# Supplementary Note: Sequence Changes in a Minibinder Against a Sporulation Phosphotransferase B Domain Protein

The target was the sporulation initiation phosphotransferase B C-terminal domain-containing protein from Bacillaceae.

Target sequence: MRNRGTLDVLRHSRHDWLNQIQLIKANLSLGRLERVNNLIEEIVLEANHESNLTNLQAPAFAEYLITFHWEPRLFSMEYEIIGEPVNLSKADELLYKWISSLFTDLENAVNKKADNHLFLSLHIEEAEIRFFFDINGILEDTDFLTEWLQRQPESFSVVEQEITLEQSTIQVSYKF

Starting binder sequence: SEEERFRRLLESNPSYREAYDYFLRNPEYARQREHFDSLSLSEKERLLRRVQFRIAFEEWRRGR

This is the structural model for those sequences.
């Protein structure tokens, strides 16, 4: 976990919303009102999911996901949180190490010239979270995914996997 | 054409077809339907995968 000063966090946040405003202005000047509406709705959805993520009381895990795009990356990432918030404070370090190991290995495995994307969905039901991963783009190989899935910590279990070089879906259950 | 490629995607993949049918009938997606045609093919595919995840979640919940 990196120790970020308040001014550094504010700079990144300002950069993000200024980029969003600039995109809206560009599409307005081109008369693309449908795209403007879509952009605004995407921003609202992202803010809501960020709020749900921070409500899990897992600061290292949440910060990693929220700030992932603050560094240059070889894949884009989106996430959503579905279900009632639960307290994950005891699992924070485990979740952080678990997710960051996947994202690091994925970044090393993607084709640098491809449009690579990861979608993460957390579905929360009582004392269980199902993590859904949708990976799209071009992978140089898939060995890292197979290895990562085999090395799951005790509380995690692989529910489903479909892995190819261009598209992969993975479902992992975490019981807490 | 992208429309023809999207049609072929649905025809060759029953789970994408199921996701698209669910997307069309589920009120939860009413706003996304308004903008669906303006999405690129890759954006449409990603949206349908999200719908597949929603269907999988509902099946999991019913089976518990």
């Amino acid at each position: 976990m990196r120790n970020r000063g308040t001014l550094d966090v504010l700079r990144h946040s300002r950069h993000d919303w200024l980029n969003q405003i600039q995109l809206i202005k560009a599409n307005l000047s081109l008369g693309r009102l449908e795209r403007v509406n879509n952009l605004i709705e995407e921003i609202v959805l992202e803010a809501n999911h960020e709020s749900n993520l921070t409500n899990l009381q897992a600061p290292a895990f949440a910060e990693y996901l929220i700030t992932f795009h603050w560094e240059p990356r070889l894949f884009s990432m989106e996430y959503e949180i579905i279900g009632e918030p639960v307290n994950l404070s005891k699992a924070d370090e485990l979740l952080y190490k678990w997710i960051s190991s996947l994202f690091t290995d994925l970044e090393n495995a993607v084709n640098k010239k491809a449009d690579n994307h990861l979608f993460l969905s957390l579905h929360i039901e009582e004392a269980e979270i199902r993590f859904f991963f949708d990976i799209n783009g071009i992978l140089e190989d898939t060995d890292f995914l197979t290895e990562w899935l085999q090395r799951q910590p005790e509380s995690f279990s692989v529910v489903e996997q479909e892995i190819t070089l261009e598209q992969s879906t993975i479902q992992v259950s975490y019981k807490f | 054409s992208e429309e023809e490629r999207f049609r072929r995607l649905l025809e060759s993949n029953p789970s994408y077809r199921e996701a698209y049918d669910y997307f069309l009938r589920n009120p939860e997606y009413a706003r996304q339907r308004e903008h669906f045609d303006s999405l690129s093919l890759s954006e449409k595919e990603r949206l349908l995968r999200r719908v597949q995840f929603r269907i999988a979640f509902e099946e999991w919940r019913r089976g518990r």

All structures and binding effects reported here were computed; none was measured.

## 1. Arg50, Phe53, Ala56 and Phe57

The first mutant carried glutamate in place of Arg50, histidine in place of Phe53, proline in place of Ala56 and asparagine in place of Phe57, all on helix 4. Binding with these four changes was predicted to worsen relative to the starting design, which remained the running best. There, Arg50 formed a salt bridge with target Glu78, Phe53 lay against a patch including target Phe119, Phe132 and Phe133, Ala56 touched Phe132, and Phe57 touched His123. The mutant's placement could not be modelled reliably. Glutamate would oppose the charge of Glu78, and proline tends to disrupt helices; either may have contributed.

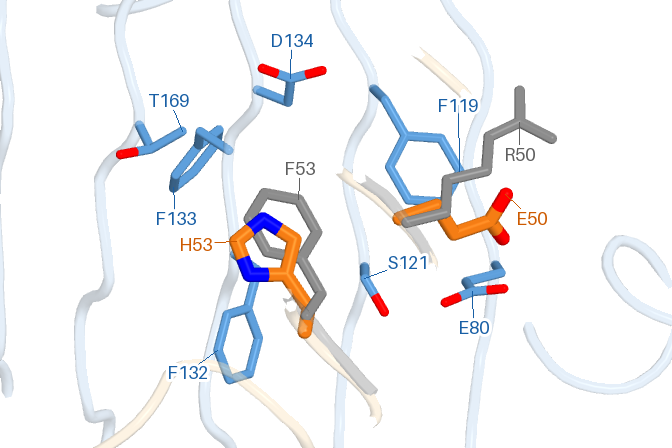
Overlay of the Arg50-to-glutamate and Phe53-to-histidine changes on the earlier pose, with the old side chains gray, the new ones orange and target residues, including Phe119, Phe132 and Asp134, blue. Throughout, dashed lines are the polar contacts of just the one model drawn; the text goes by what most predictions agree on, which may be fewer bonds.

## 2. Arg61

The second mutant had lysine in place of Arg61, near the end of helix 4. Within the binder, this change was not expected to alter affinity for the target, and the running best was kept. Arg61 had rested against target Glu125, whereas Lys61 made only marginal contact with it. Both side chains are positively charged, which may be why the swap was tolerated.

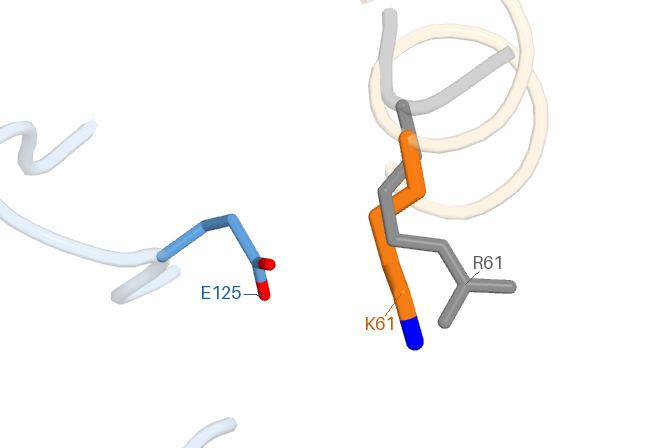
Lysine in place of Arg61, shown with target Glu125.

## 3. His35

Here glutamate took the place of His35 on helix 3. The predicted outcome of this single change for engagement of the target was an improvement, and it was carried forward. His35 had only touched target Asn38. Glu35 kept that contact, added a hydrogen bond to Asn38 and formed a salt bridge with target Arg35, despite lying near the like charge of target Glu42. The new charge pairing probably outweighed that repulsion.

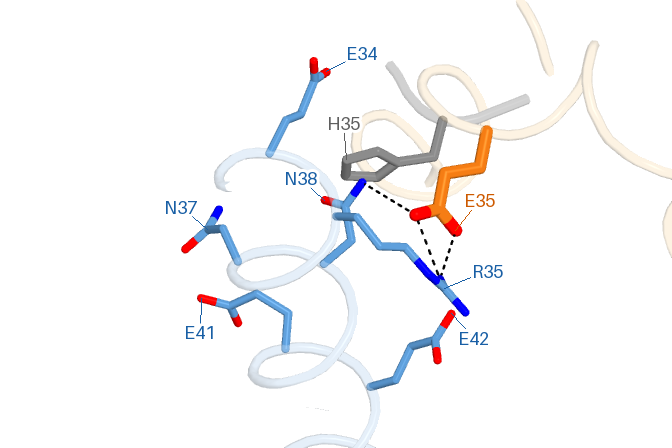
Glutamate in place of His35, shown with target Arg35, Asn38 and Glu42.

## 4. Arg31 and Phe53

This mutant combined leucine in place of Arg31 on helix 3 with leucine in place of Phe53 on helix 4. With both changes, the association of the binder with the target was predicted to deteriorate, and they were dropped. In the running best, Arg31 lay against target Asn38, Glu41 and Glu42, and Phe53 covered Phe119, Phe132, Phe133, Asp134 and Thr169. No dependable pose was obtained for the mutant. Leucine lacks both arginine's charge and phenylalanine's aromatic ring, a plausible but unseparated pair of losses.

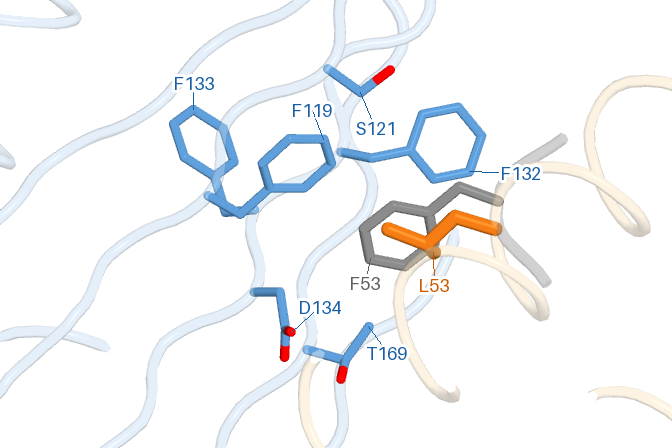
Leucine in place of Phe53, shown with target Phe119, Phe132, Phe133 and Thr169.

## 5. Glu43 and Phe57

Lysine replaced Glu43 and tyrosine replaced Phe57, both on helix 4. Together they were predicted to render the binder far more potent at binding the target, and this mutant became the running best. Residue 43 had no lasting target contact before or after. Tyr57 kept Phe57's contact with target His123 and added Ile82. Elsewhere, Arg46 gained a hydrogen bond to His117 and Trp60 reached His123, while Phe53 lost Phe133. The contacts point towards Tyr57 as a contributor, but the two changes were never tested apart.

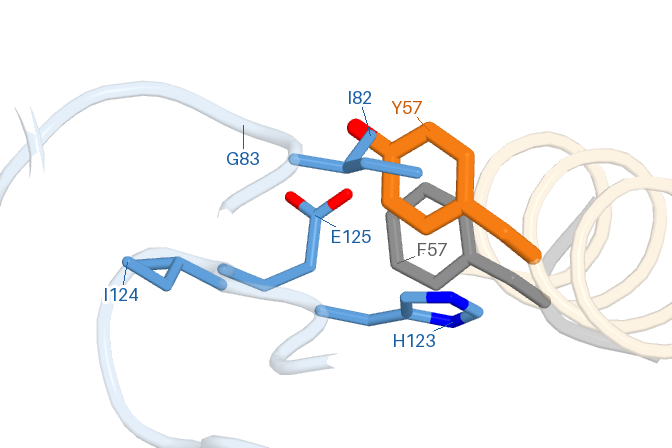
Tyrosine in place of Phe57, shown with target Ile82, His123 and Glu125.

## 6. Glu34 and Glu35

On helix 3, tyrosine was placed at Glu34 and phenylalanine at Glu35. With this pair, the overall complex was predicted to be much more loosely bound, and the running best stood. Binder Glu34 had sat against target Glu34, an unfavorable pairing of like charges, while binder Glu35 held target Arg35 and Asn38. Both new aromatic residues made only slight contact with Asn38. Removing the repulsion apparently did not make up for losing the salt bridge to Arg35.

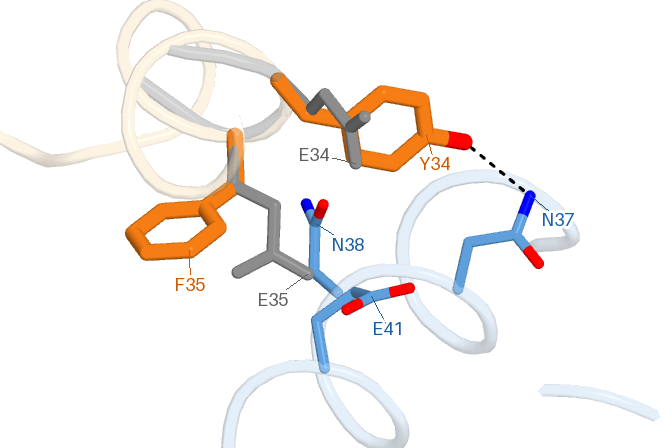
Tyrosine in place of Glu34 and phenylalanine in place of Glu35, with the old binder overlaid on the new pose, near target Asn38 and Glu41.

## 7. Glu35 and Arg49

This mutant had aspartate in place of Glu35 and methionine in place of Arg49. Binding with the two changes was predicted to worsen greatly, and neither was kept. Asp35 retained the salt bridge with target Arg35 but lost Asn38. Arg49 had formed a salt bridge with target Asp134, a hydrogen bond to Asn136 and a contact with Gln167; Met49 merely touched Asp134 and Thr169. New hydrogen bonds from Tyr16 to Gln167 and from Tyr57 to Glu125 did not rescue the design. An uncharged side chain facing Asp134 may explain part of the loss.

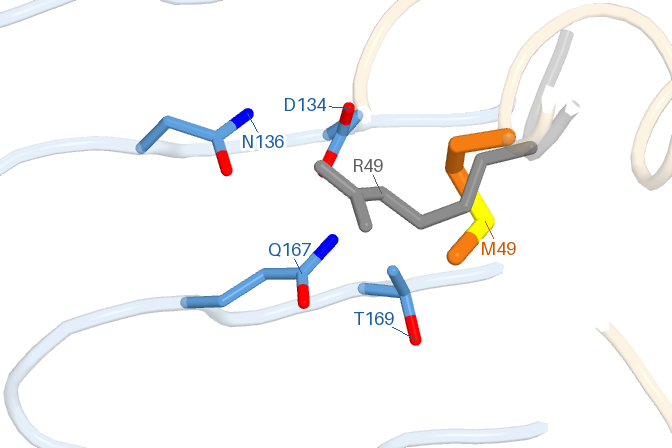
Methionine in place of Arg49, shown with target Asp134, Asn136, Gln167 and Thr169.

## 8. Glu34 and Glu35

Histidine was introduced at Glu34 and alanine at Glu35. Within the binder, this pair of changes was predicted to decrease affinity for the target, so the running best was unchanged. His34 replaced a clash of like charges with a hydrogen bond to target Glu34. Ala35, however, kept no lasting contact, giving up both Arg35 and Asn38. Alanine's small, uncharged side chain is the likelier source of the loss.

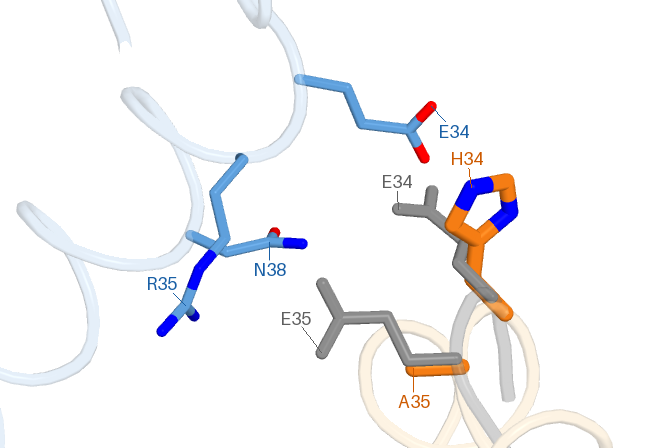
Histidine in place of Glu34 and alanine in place of Glu35, shown with target Glu34, Arg35 and Asn38.

## 9. Glu34, Glu35, Arg50 and Phe53

Four changes were combined: serine for Glu34, lysine for Glu35, leucine for Arg50 and tyrosine for Phe53. Their predicted outcome for engagement of the target was a large loss, and none was retained. The running best had paired binder Glu35 with target Arg35 and Arg50 with Glu78, while Phe53 covered Phe119, Phe132, Asp134 and Thr169. The mutant could not be placed with confidence. Lysine would face Arg35 with like charge, and leucine cannot pair with Glu78; how much each mattered is unknown.

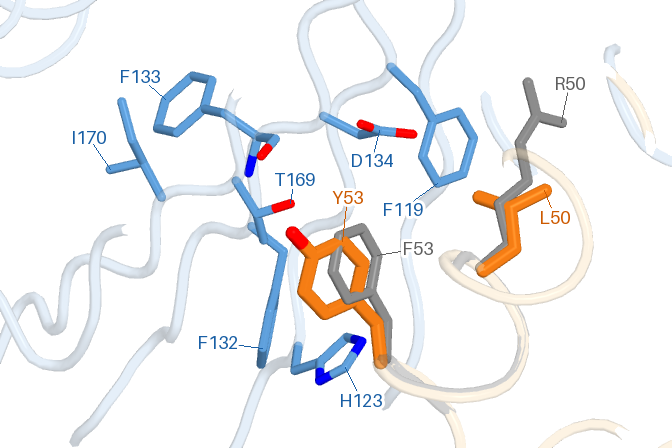
Overlay of tyrosine in place of Phe53 and leucine in place of Arg50 on the earlier pose, near target Phe119, Phe132 and Asp134.

## 10. Glu35 and Ala56

Glutamine replaced Glu35, and phenylalanine replaced Ala56. With these changes, the association of the binder with the target was predicted to deteriorate, and the running best was retained. Gln35 preserved the hydrogen bond to target Asn38 but not the salt bridge with Arg35. Phe56 kept Phe132 and also reached Arg130 and Gln171. The added contact evidently did not compensate, and the missing charge at position 35 is one possible reason.

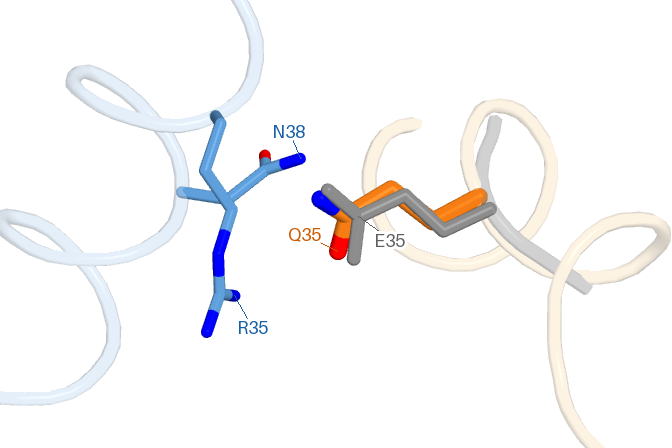
Glutamine in place of Glu35, shown with target Arg35 and Asn38.

## 11. Tyr29, Arg31, Glu34 and Ala56

This mutant carried phenylalanine in place of Tyr29, alanine in place of Arg31, arginine in place of Glu34 and methionine in place of Ala56. The combination was predicted to render the binder more potent at binding the target, and it became the running best. Residue 29 had no steady target contact in either form. Ala31 lost Arg31's salt bridge with target Glu41, but Arg34 formed salt bridges with Glu34 and Glu41 and a hydrogen bond to Asn38. Met56 still touched Phe132. Elsewhere, Arg50 gained a hydrogen bond to His117, Arg54 a salt bridge with Glu80, and Tyr57 a hydrogen bond to Glu125. Turning repulsion into attraction at position 34 probably helped, though no change was isolated.

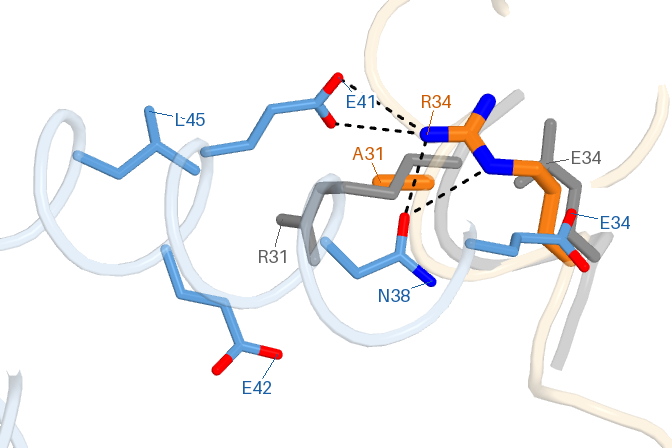
Arginine in place of Glu34 and alanine in place of Arg31, shown with target Glu34, Asn38 and Glu41.

## 12. Ser42 and Arg46

On helix 4, arginine replaced Ser42 and methionine replaced Arg46. With both, the overall complex was predicted to be more tightly bound, and they were carried forward. Ser42 had made no lasting contact; Arg42 formed a salt bridge with target Asp115 and a hydrogen bond to its backbone. Met46 lost Arg46's hydrogen bond to His117 but still lay against His117 and Asn136. The new charge pair is a plausible source of the gain, though the two changes came together.

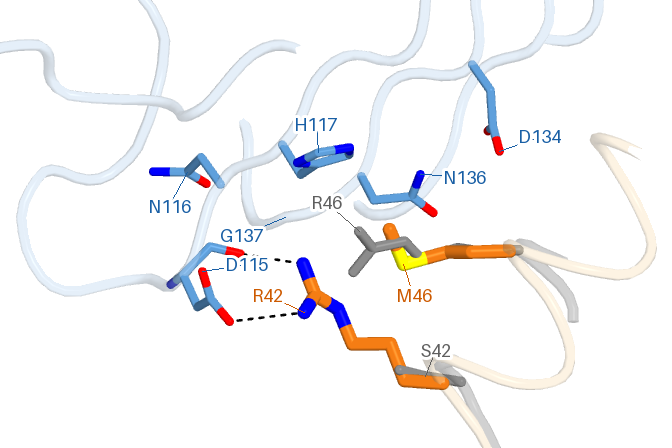
Methionine in place of Arg46 and arginine in place of Ser42, shown with target Asp115, His117 and Asn136.

## 13. Val51 and Ile55

Alanine took the place of Val51 and valine that of Ile55. Binding with these changes was predicted to hold, and the running best was left as it was. Neither position had a steady target contact before or after. Small shifts appeared elsewhere: Ala31 settled against Asn38, Arg61 formed a salt bridge with Glu125, and Glu35 lost its packing against Asn38. Both replacements are modest reductions in size away from the target, consistent with a small effect.

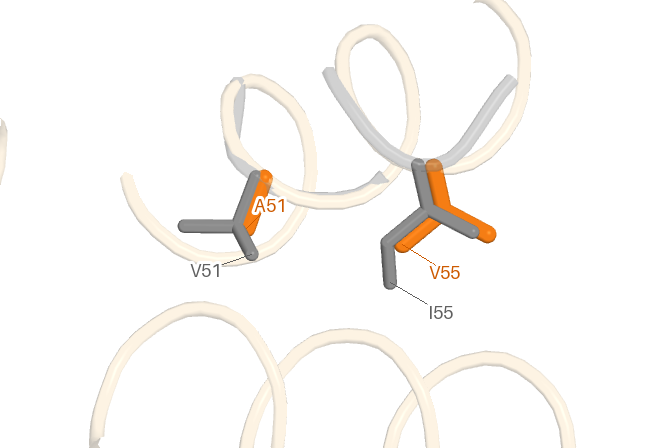
Alanine in place of Val51 and valine in place of Ile55, with no target residue close enough to be drawn.

## 14. Met46, Arg49, Arg50 and Met56

Threonine replaced Met46, Arg50 and Met56, and tyrosine replaced Arg49. Within the binder, this set of changes was predicted to decrease affinity for the target greatly, and it was dropped. The running best relied on Arg49 at target Asp134, Asn136 and Gln167, Arg50 at Glu78, His117 and Phe119, Met46 at His117 and Asn136, and Met56 at Phe132. The mutant yielded no trustworthy pose. Removing two positive charges opposite Asp134 and Glu78 may account for much of the loss.

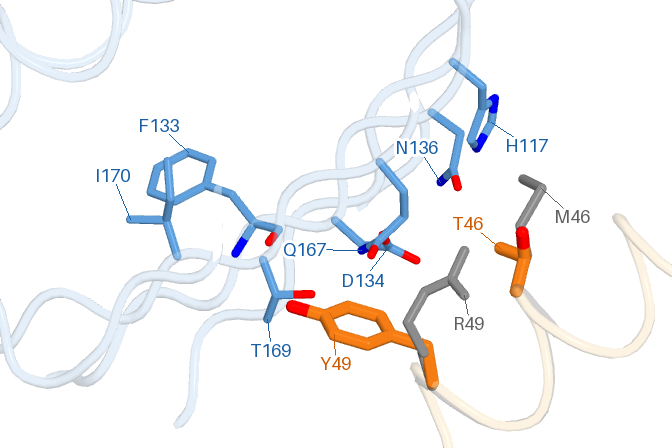
Overlay of tyrosine in place of Arg49 and threonine in place of Met46 on the earlier pose, near target His117, Asp134 and Gln167.

## 15. Gln32

Lysine was substituted for Gln32 on helix 3. The predicted outcome of this change for engagement of the target was no change, and the running best was kept. Gln32 had no steady contact, and Lys32 only grazed target Glu42. Opposite charges alone seem to contribute little when contact is so slight.

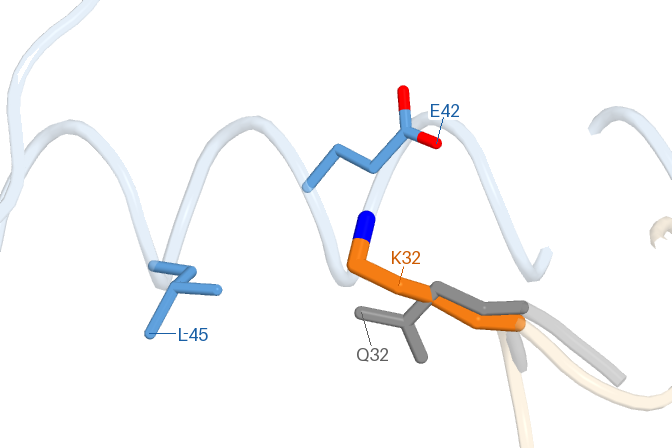
Lysine in place of Gln32, shown with target Glu42 and Leu45.

## 16. Arg42, Arg49, Arg50 and Arg54

Four helix 4 arginines were changed: leucine for Arg42, glutamate for Arg49, tyrosine for Arg50 and isoleucine for Arg54. With them, the association of the binder with the target was predicted to deteriorate severely, and the running best stood. Those arginines had formed salt bridges with target Asp115, Asp134, Glu78 and Glu80, respectively. No reliable pose emerged for the mutant. Losing four positive charges across from acidic residues, one of them reversed, is a likely reason.

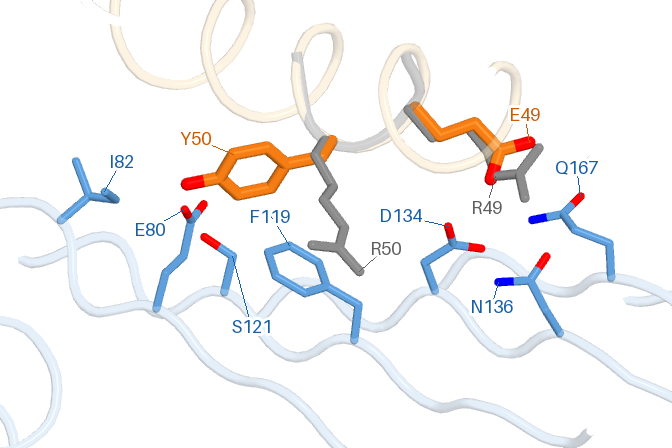
Overlay of tyrosine in place of Arg50 and glutamate in place of Arg49 on the earlier pose, near target Glu80, Phe119 and Asp134.

## 17. Glu28 and Arg62

Aspartate replaced Glu28, in a loop, and asparagine replaced Arg62, on helix 4. These changes were predicted to render the binder neither more nor less potent at binding the target, and they were not carried forward. Neither position had a steady target contact in either form, which probably explains the indifference.

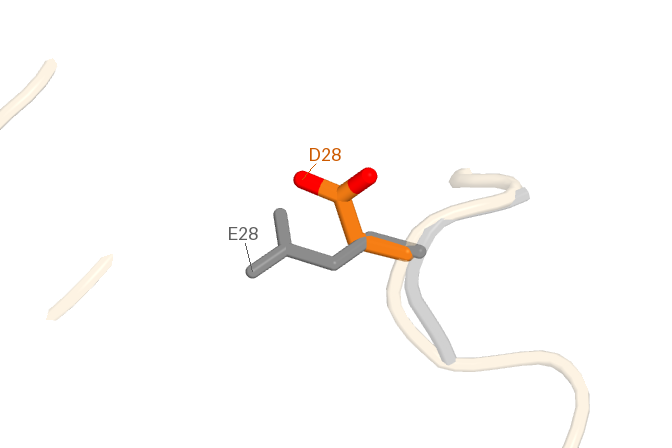
Aspartate in place of Glu28, with no target residue close enough to be drawn.

## 18. Arg42 and Tyr57

Glutamate replaced Arg42, and phenylalanine replaced Tyr57. With both, the overall complex was predicted to be far more loosely bound, and the running best was kept. Glu42 lost the salt bridge and hydrogen bond at target Asp115 and only brushed Asn136. Phe57 kept Ile82 and His123 and added Ile124, but lost the hydrogen bond to Glu125; Phe53 also lost Thr169. Reversing the charge near Asp115 was probably unfavorable, though the loss of tyrosine's hydroxyl may have contributed.

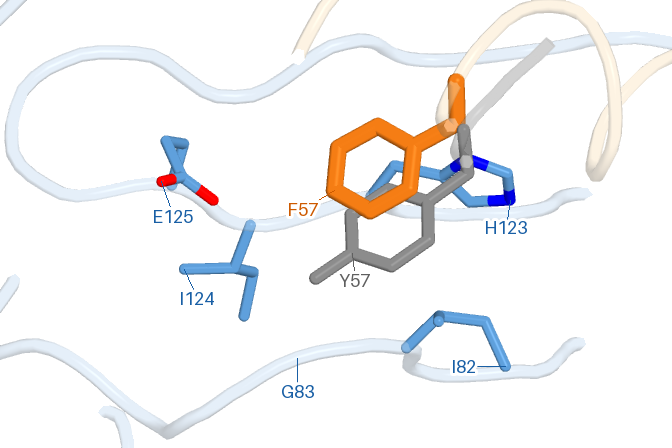
Phenylalanine in place of Tyr57, shown with target Ile82, His123, Ile124 and Glu125.

## 19. Arg34 and Met46

The last mutant had isoleucine in place of Arg34 and valine in place of Met46. Binding with these changes was predicted to worsen greatly, and they were rejected. Ile34 still touched target Glu34 but lost the salt bridges with Glu34 and Glu41 and the hydrogen bond to Asn38. Val46 made only faint contact with Asp134 and Asn136, losing His117. Elsewhere, Arg42 lost its salt bridge with Asp115, and Glu35 its packing against Asn38. Isoleucine's lack of charge and valine's shorter side chain may both have mattered.

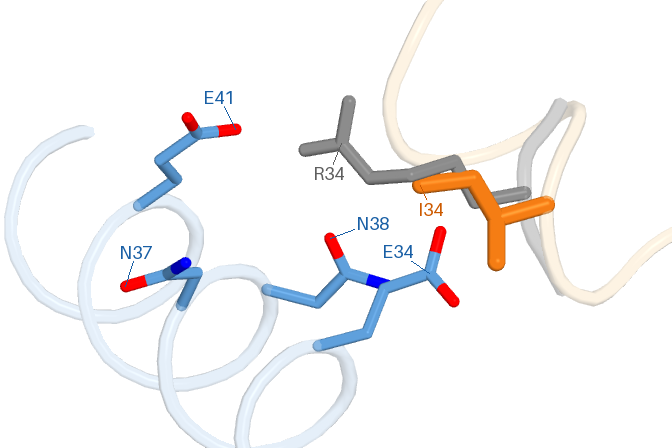
Isoleucine in place of Arg34, shown with target Glu34, Asn38 and Glu41.

## Final design and what this target wants

The best design overall was the mutant that introduced Arg42 and Met46, building on the earlier retained changes. It was predicted to bind far better than the starting design.

Final binder sequence: SEEERFRRLLESNPSYREAYDYFLRNPEFAAQRREFDSLSLRKKEMLLRRVQFRIMYEEWRRGR

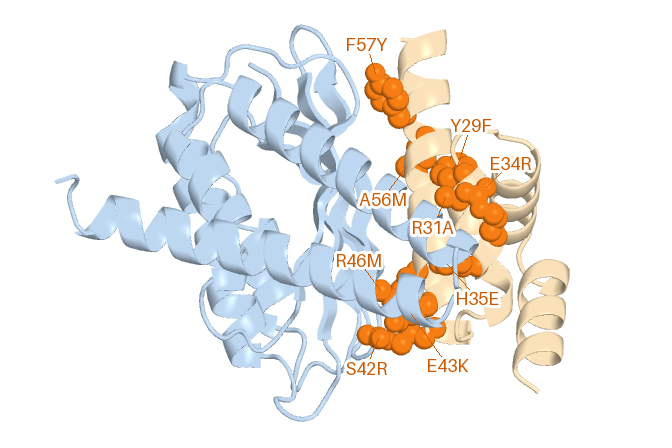
The whole final complex, with the target pale blue, the binder pale orange and the side chains that differ from the start shown as orange spheres.

The predictions favor a binder that matches the target's acidic surface with arginines and its aromatic patch with a well-fitted phenylalanine. On helix 4, Arg42, Arg49, Arg50 and Arg54 faced target Asp115, Asp134, Glu78 and Glu80. Every mutant that removed any of them was predicted to be worse, although always alongside other changes.

On helix 3, position 35 favored glutamate, which paired with target Arg35 and Asn38. Its gain over histidine was seen in isolation; aspartate, glutamine, alanine, phenylalanine and lysine all appeared in weaker combinations. Position 34 appeared to favor arginine, near target Glu34 and Glu41, over glutamate or uncharged side chains, again without an isolated test.

Phe53 was best left alone: histidine, leucine and tyrosine all appeared in losing combinations. Tyrosine at 57 and methionine at 46 and 56 belonged to favorable combinations, suggesting a polar aromatic residue near His123 and Glu125, and flexible nonpolar side chains near His117 and Phe132. Trp60, beside His123, Glu125, Glu128 and Arg130, was never varied, so its importance is untested.

The predictions advise against placing acidic side chains opposite the target's acidic residues, or giving up a salt bridge for nonpolar contact alone. Arg31 was a possible exception, since its loss was accepted when Arg34 arrived. Positions with little or no target contact, such as 28, 32, 51, 55 and 62, tolerated the modest changes tried and offered little to gain.